Q: What surface of the target does this binder cover?

A: It covers a patch of helix, strands and loops on the ribonuclease E inhibitor RraB from Nocardioides mangrovicus. All structures and outcomes here are computed predictions, untested by experiment.

Q: The target sequence is: MRVLRHTGTRHTGEIDMRLMKQRSQTRDVHPADAIQLEAMANRGEQDTRVRWVHHLYFADEATARQATEQIEAAGWAEEWLSAQPEPYPGWMMRASRDVVVTAAEVVEARAFFEGVAQRHGGTYGGWDVRRVPKHALV

The starting 66-residue minibinder is: DVEREFERLLPRLDGEDRERFRRRGEAYRAIYRRPGAANPRRKIDEHLRFLVIQIRFHLVEEALAQ

Folding the sequences together gives this model.
Amino acid sequence: MRVLRHTGTRHTGEIDMRLMKQRSQTRDVHPADAIQLEAMANRGEQDTRVRWVHHLYFADEATARQATEQIEAAGWAEEWLSAQPEPYPGWMMRASRDVVVTAAEVVEARAFFEGVAQRHGGTYGGWDVRRVPKHALV
Amino acid sequence: DVEREFERLLPRLDGEDRERFRRRGEAYRAIYRRPGAANPRRKIDEHLRFLVIQIRFHLVEEALAQ
Repeated sequence: MRVLRHTGTRHTGEIDMRLMKQRSQTRDVHPADAIQLEAMANRGEQDTRVRWVHHLYFADEATARQATEQIEAAGWAEEWLSAQPEPYPGWMMRASRDVVVTAAEVVEARAFFEGVAQRHGGTYGGWDVRRVPKHALV
Repeated sequence: DVEREFERLLPRLDGEDRERFRRRGEAYRAIYRRPGAANPRRKIDEHLRFLVIQIRFHLVEEALAQ
């Protein structure tokens, strides 16, 4: 029988579950997303509704349009869909939502967009934030 | 050379957009230039290519907003 080391306080059970959930969320965050989230916090944008944009890349127009249908069905708006500029072959799609961006949402969105990209032979290119146009704040 | 193209395009952005893209480029370099990382140049170039494409579309979008 191994003796458990005491880690501090008598309410350790609840604290341990909170720490495990917090570490799991942090552990799931892609390193590039973690850096972007930190930069947003440093700019004071962590509690601000922003236009959250995601970029995906596909081999051709037909594939990009099929992926766009799936993305729109999930509640994302198409902001841009066109051929990439020379010398880059293929198509780029940009999707958006107006939201407050959190770490949990970034983990969920990355999983979703990487899944869409994998399904259609494309690649997820990451995200950025933009100011919400004044008319859309209603 | 995609890294050179990225560095050439950054100054064409506004200060706020320039800083956002610069930090994303920094992040990918930091992630993949750690000692022992496999194929760091290829990984960095892939992500910098995405940034170059995104910047080029951003610049077109700004021009159209005139």

Each step changes the reference, the best binder so far. Should Arg20Leu with Phe50Ile go into affinity maturation?

A: Yes; predicted binding improves, making this the reference. On binder helix 2, Arg20 pairs with target Glu45 but sits near the positive target Arg43, whereas Leu20 rests against target Ala39. On helix 3, Ile50 keeps phenylalanine's packing with target Tyr57 and Thr123. The binder shifts, its Glu16 and Arg23 forming salt bridges with target Arg43 and Glu38. Relieved repulsion may contribute, though neither change is isolated.

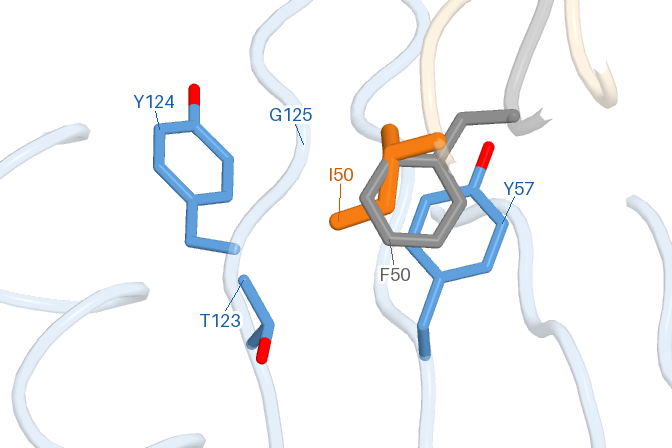
Phe50Ile is shown with the old side chain gray, the new one orange, and target Tyr57, Thr123, Tyr124 and Gly125 blue. In every panel, a dashed line is a polar contact in that particular model; the description keeps to bonds found in a majority of the models.

Q: True or false: Ile53Pro with Phe57Asp would favor binding.

A: False; predicted binding is far worse. Ile53 loses its packing with target Gln84 and Tyr88, and Phe57 with target Pro85 and Met92, as the binder moves. Proline probably disturbs helix 3, while aspartate puts charge on a greasy patch.

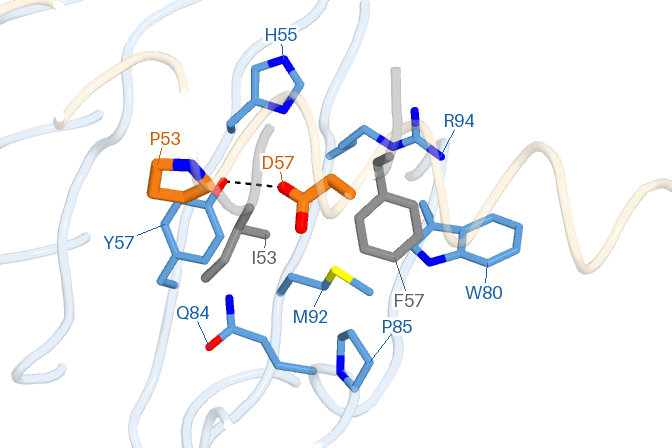
Ile53Pro and Phe57Asp appear with target Tyr57, Gln84, Pro85 and Met92.

Q: Tell me what Glu16Tyr with Arg23Gln does to affinity.

A: It sharply lowers predicted affinity. The salt bridges to target Arg43 and Glu38 both disappear and the binder shifts. Tyr16 reaches target Glu45 and Arg131, apparently too little compensation.

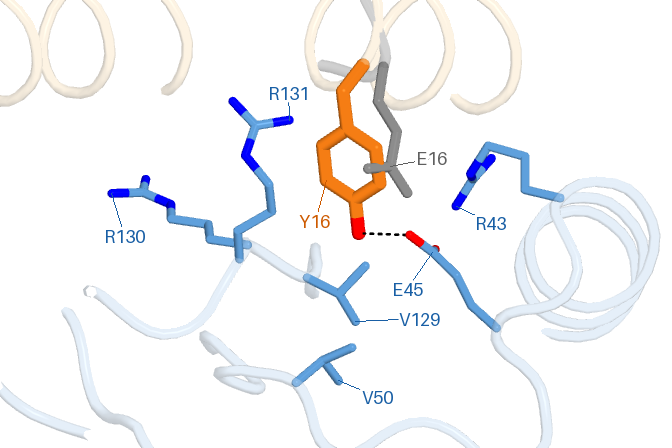
Glu16Tyr appears near target Arg43, Glu45 and Arg131, with the old binder overlaid on the new pose.

Q: Should Glu5Asn with Leu20Phe go forward?

A: No; it is expected to undermine binding badly. On helix 1, Asn5 loses a glancing contact with target Tyr88. Phe20 lies against target Ile35 and Gln36 instead of Ala39, and binder Glu16 loses its salt bridge. The ring may fit leucine's spot poorly.

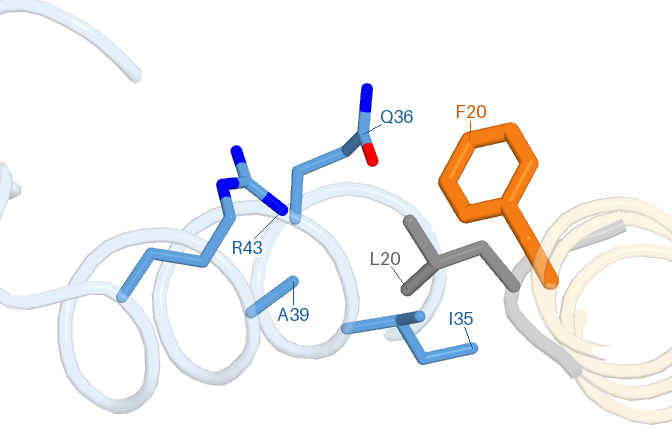
Leu20Phe appears with target Ile35, Gln36, Ala39 and Arg43.

Q: True or false: Tyr28Ala with Phe57Tyr would improve on the reference.

A: False; modelled binding is much weaker. Tyr57 keeps its predecessor's contacts, adding target Trp80 and a hydrogen bond to the target Ala83 backbone. But Ala28 gives up tyrosine's packing with target His30 and Ala32, which may outweigh those gains.

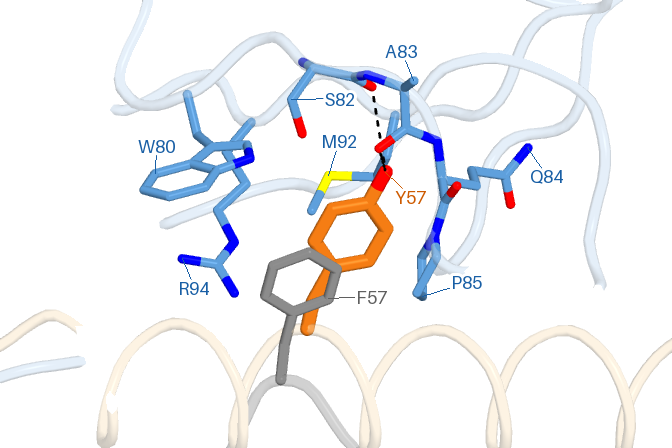
Phe57Tyr appears with target Trp80, Ala83, Pro85 and Met92.

Q: What does Leu20Tyr with Glu46Ala do to affinity?

A: It lowers predicted affinity greatly. In the reference, Leu20 touches target Ala39 and Glu46 hydrogen-bonds to target Thr123. The variant cannot be placed reliably, so its contacts are unknown.

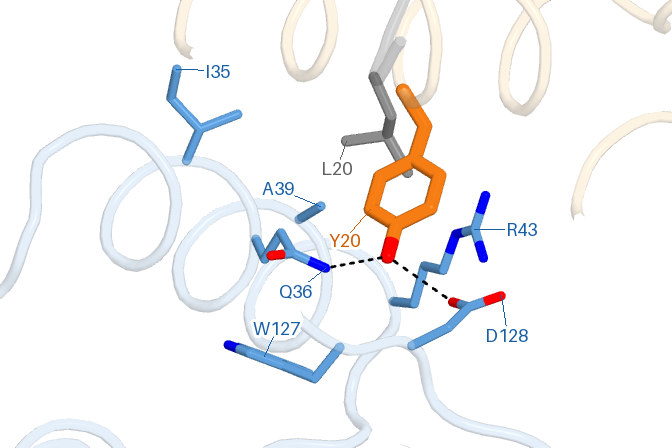
Leu20Tyr appears with target Ile35, Gln36, Ala39 and Arg43.

Q: Does Gly36Val with Arg56His belong in the maturation round?

A: No; predicted binding suffers heavily. His56 still lies against target Tyr88 but lacks arginine's hydrogen bond to the target Glu86 backbone. Binder position 36 makes no lasting target contact either way, though valine could strain its loop.

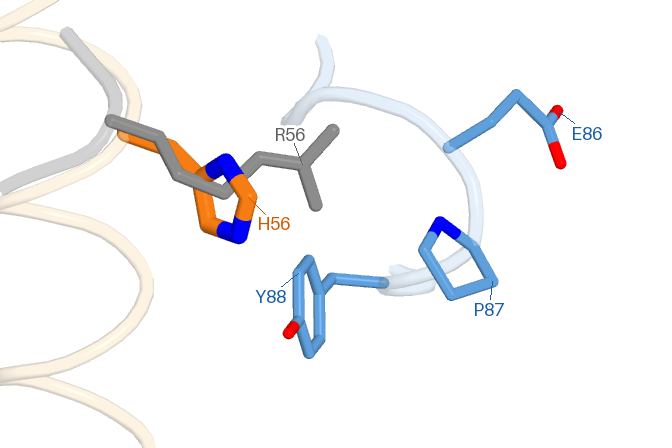
Arg56His appears with target Glu86, Pro87 and Tyr88.

Q: True or false: Arg34Thr with Ile53Gln would favor binding.

A: False; it is predicted to disfavor binding strongly. Binder loop position 34 has no stable target contact before or after. Gln53 trades target Gln84 and Tyr88 for Tyr57, and binder Gln54 loses its hydrogen bond to that Tyr57. Position 53 may need a nonpolar side chain.

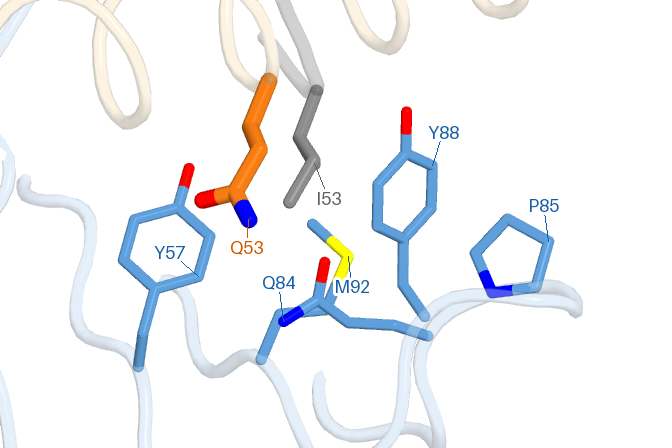
Ile53Gln appears with target Tyr57, Gln84 and Tyr88.

Q: Tell me how Gly36Val with Arg56Ser affects affinity.

A: Computed affinity falls steeply. Ser56 loses the bond to target Glu86 and only grazes target Tyr88, while Val36 again finds no steady partner. Because both this step and the histidine step include Gly36Val, the blame cannot be pinned on losing arginine.

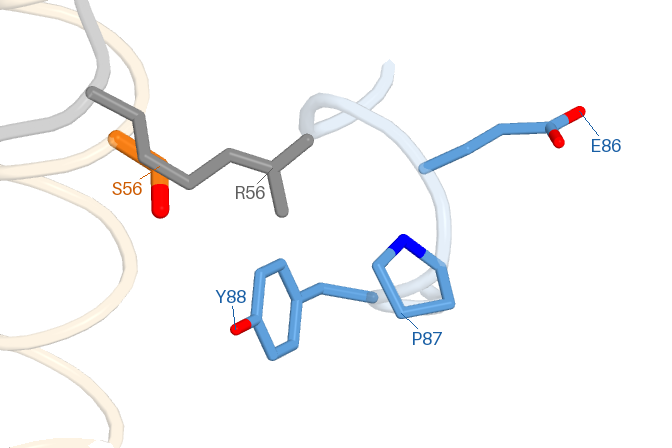
Arg56Ser appears with target Glu86, Pro87 and Tyr88.

Q: Should Arg24Asp with Ile31Val be carried forward?

A: No; expected binding is far poorer. In the reference, Arg24 meets target Ile35 and bonds to the target Gly125 backbone, while Ile31 touches target His30. Shorter side chains and a reversed charge might disrupt this, but the new placement is too uncertain to tell.

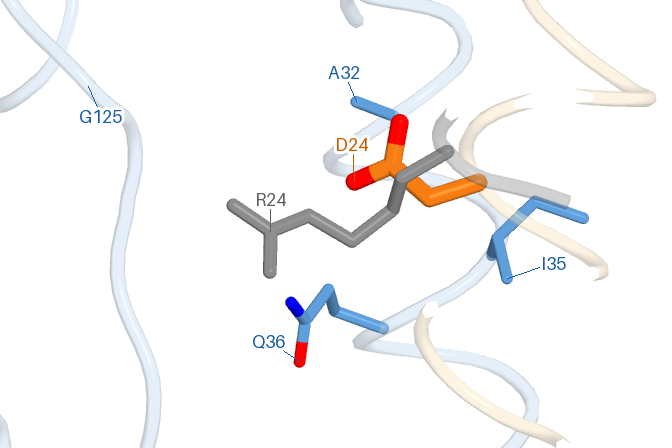
Arg24Asp appears with target Ala32, Ile35, Gln36 and Gly125.

Q: True or false: Leu20His with Pro35Gly would help binding.

A: False; predicted binding drops a long way. His20 leaves target Ala39 to hydrogen-bond with target Gln36, perhaps a poor exchange for nonpolar packing. Neither residue at binder position 35 holds the target, though glycine may loosen the loop.

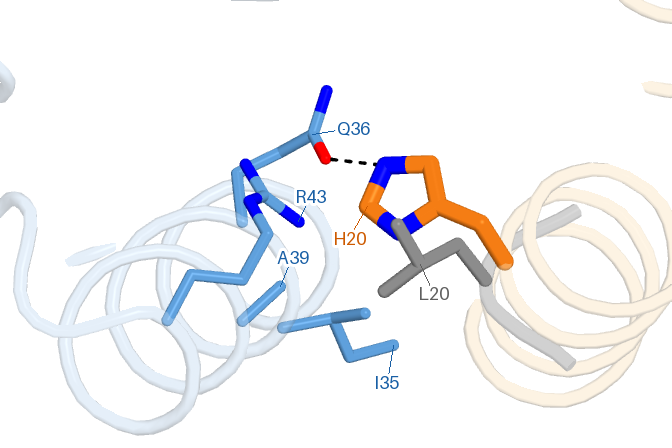
Leu20His appears with target Ile35, Gln36, Ala39 and Arg43.

Q: What happens to affinity with Leu20Arg and Gln54Glu?

A: It is predicted to fall sharply, and no dependable bound arrangement emerges. Gln54 hydrogen-bonds to target Tyr57 and the target Gly125 backbone, and glutamate lacks its amide donor. Arg20 may also forfeit the contact with target Ala39 and revive repulsion with target Arg43.

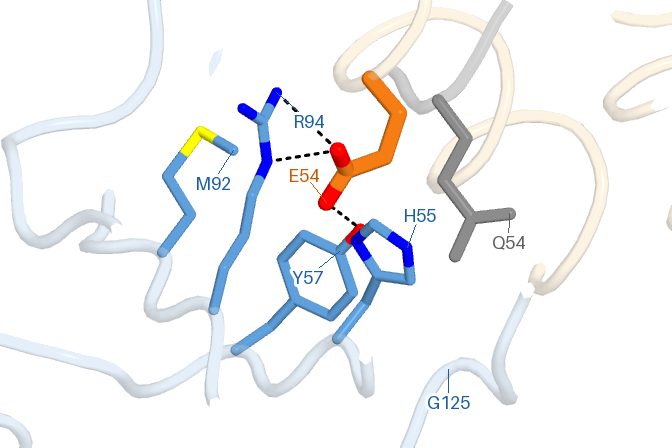
Gln54Glu appears with target His55, Tyr57 and Gly125.

Q: Should Val52Ser with Glu62Gln go into the maturation round?

A: Yes; it boosts predicted binding and becomes the reference. Val52 rests on target Tyr88, which Ser52 only brushes, and binder position 62 has no regular target partner in either form. These helix 3 contacts do not explain the gain.

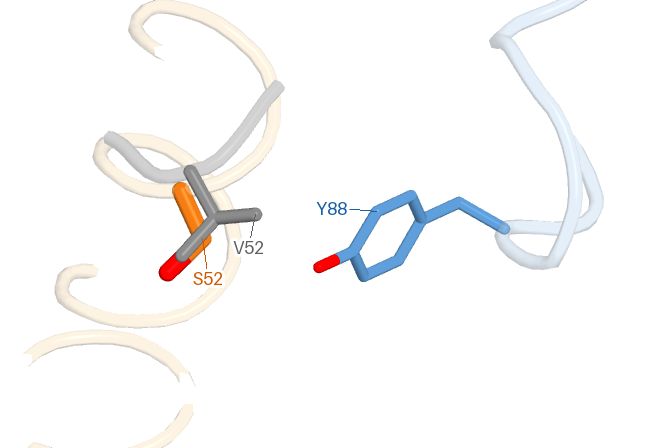
Val52Ser appears beside target Tyr88.

Q: True or false: relative to this reference, Arg24Gln with Phe57Ile would favor binding.

A: True; modelled binding improves, and both changes join the reference. Gln24 exchanges arginine's contacts with target Ile35 and Gly125 for hydrogen bonds to target Gln36 and the target Ala32 backbone. Ile57 lets go of target Trp80 but keeps Pro85 and Met92. The amide may suit the target helix, though either change could be responsible.

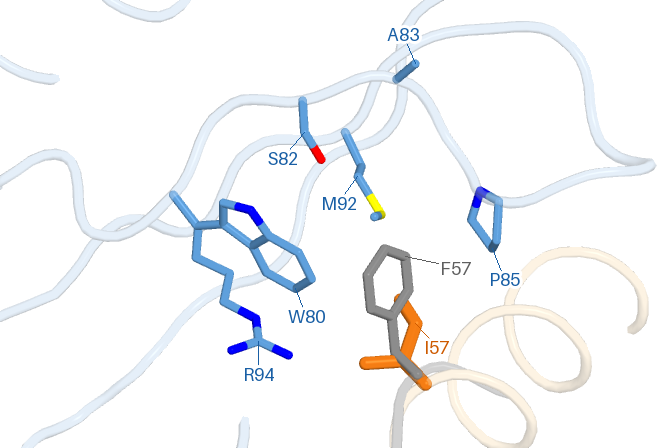
Phe57Ile appears with target Trp80, Pro85 and Met92.

Q: Tell me what Ile31Trp with Arg49Trp does to affinity.

A: It leaves predicted affinity about the same, so the reference stays. Trp31 covers target His30 and Pro31 as isoleucine does. Trp49 keeps target Tyr88 but loses the hydrogen bond to target Gln84. Other contacts come and go, and the extra bulk seems to buy nothing overall.

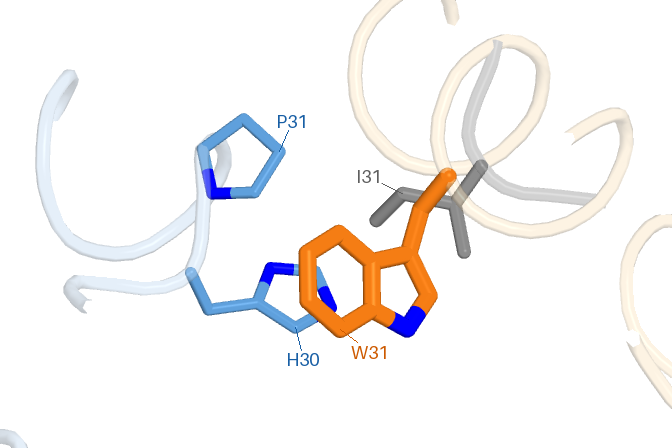
Ile31Trp appears with target His30 and Pro31.

Q: Should Arg56Asn with Glu61Arg go forward?

A: No; it weakens predicted binding. Arg56 now both lies against and hydrogen-bonds to target Tyr88, which Asn56 scarcely reaches. Arg61 replaces a salt bridge to target Arg94 with positive charge near target Arg94 and Arg130, probably causing repulsion.

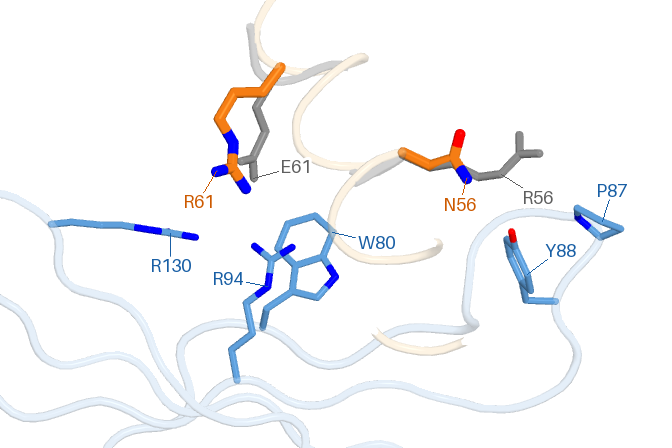
Arg56Asn and Glu61Arg appear with target Tyr88, Arg94 and Arg130.

Q: True or false: Glu16Asp with Gln24Lys would favor binding.

A: False; predicted binding is essentially unaffected, and the reference stands. The shorter Asp16 loses the salt bridge to target Arg43, while Lys24 keeps a bond to target Gln36 but leaves target Ala32. That bridge may be dispensable, unless lysine compensates.

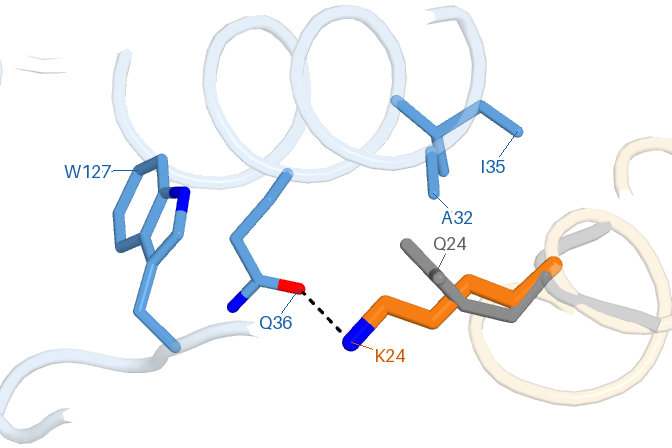
Gln24Lys appears with target Ala32, Ile35, Gln36 and Trp127.

Q: Which design comes out best overall?

A: The one carrying Arg20Leu, Arg24Gln, Phe50Ile, Val52Ser, Phe57Ile and Glu62Gln. It is predicted to bind far better than the start, with a confidently modelled interface.

Its sequence is: DVEREFERLLPRLDGEDRELFRRQGEAYRAIYRRPGAANPRRKIDEHLRILSIQIRIHLVEQALAQ

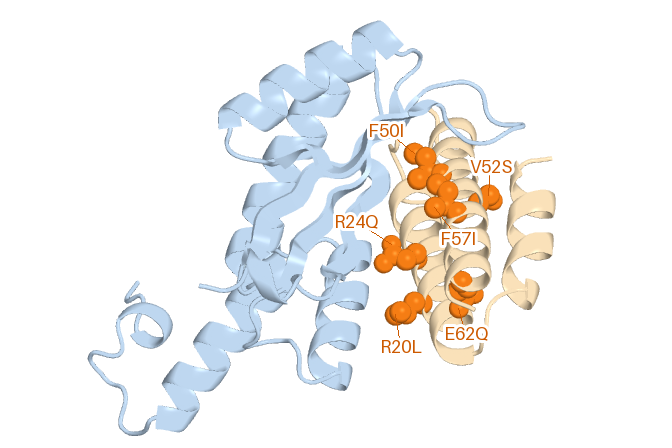
The final complex shows the target pale blue, the binder pale orange and the side chains that differ from the start as orange spheres.

Q: What does this target want from a binder?

A: The predictions favor two helices mixing nonpolar packing with matched polar groups, though paired changes make each preference an inference. On binder helix 2, they favor leucine at 20 against target Ala39, a hydrogen-bond donor at 24 for target Gln36, and substantial side chains at 28 and 31 over target His30 to Ala32. Binder Arg23 and, less certainly, Glu16 complement target Glu38 and Arg43.

On helix 3, they favor isoleucines at 50, 53 and 57 across target Tyr57, Pro85, Tyr88 and Met92. Around these, binder Glu46, Gln54 and Arg56 supply hydrogen bonds, and Glu61 pairs with target Arg94. Designs fare worse in the predictions when they include rings or arginine at binder position 20, alanine at 28, proline or glutamine at 53, acids at 24, 54 or 57, shorter residues at 56, or positive charge at 61.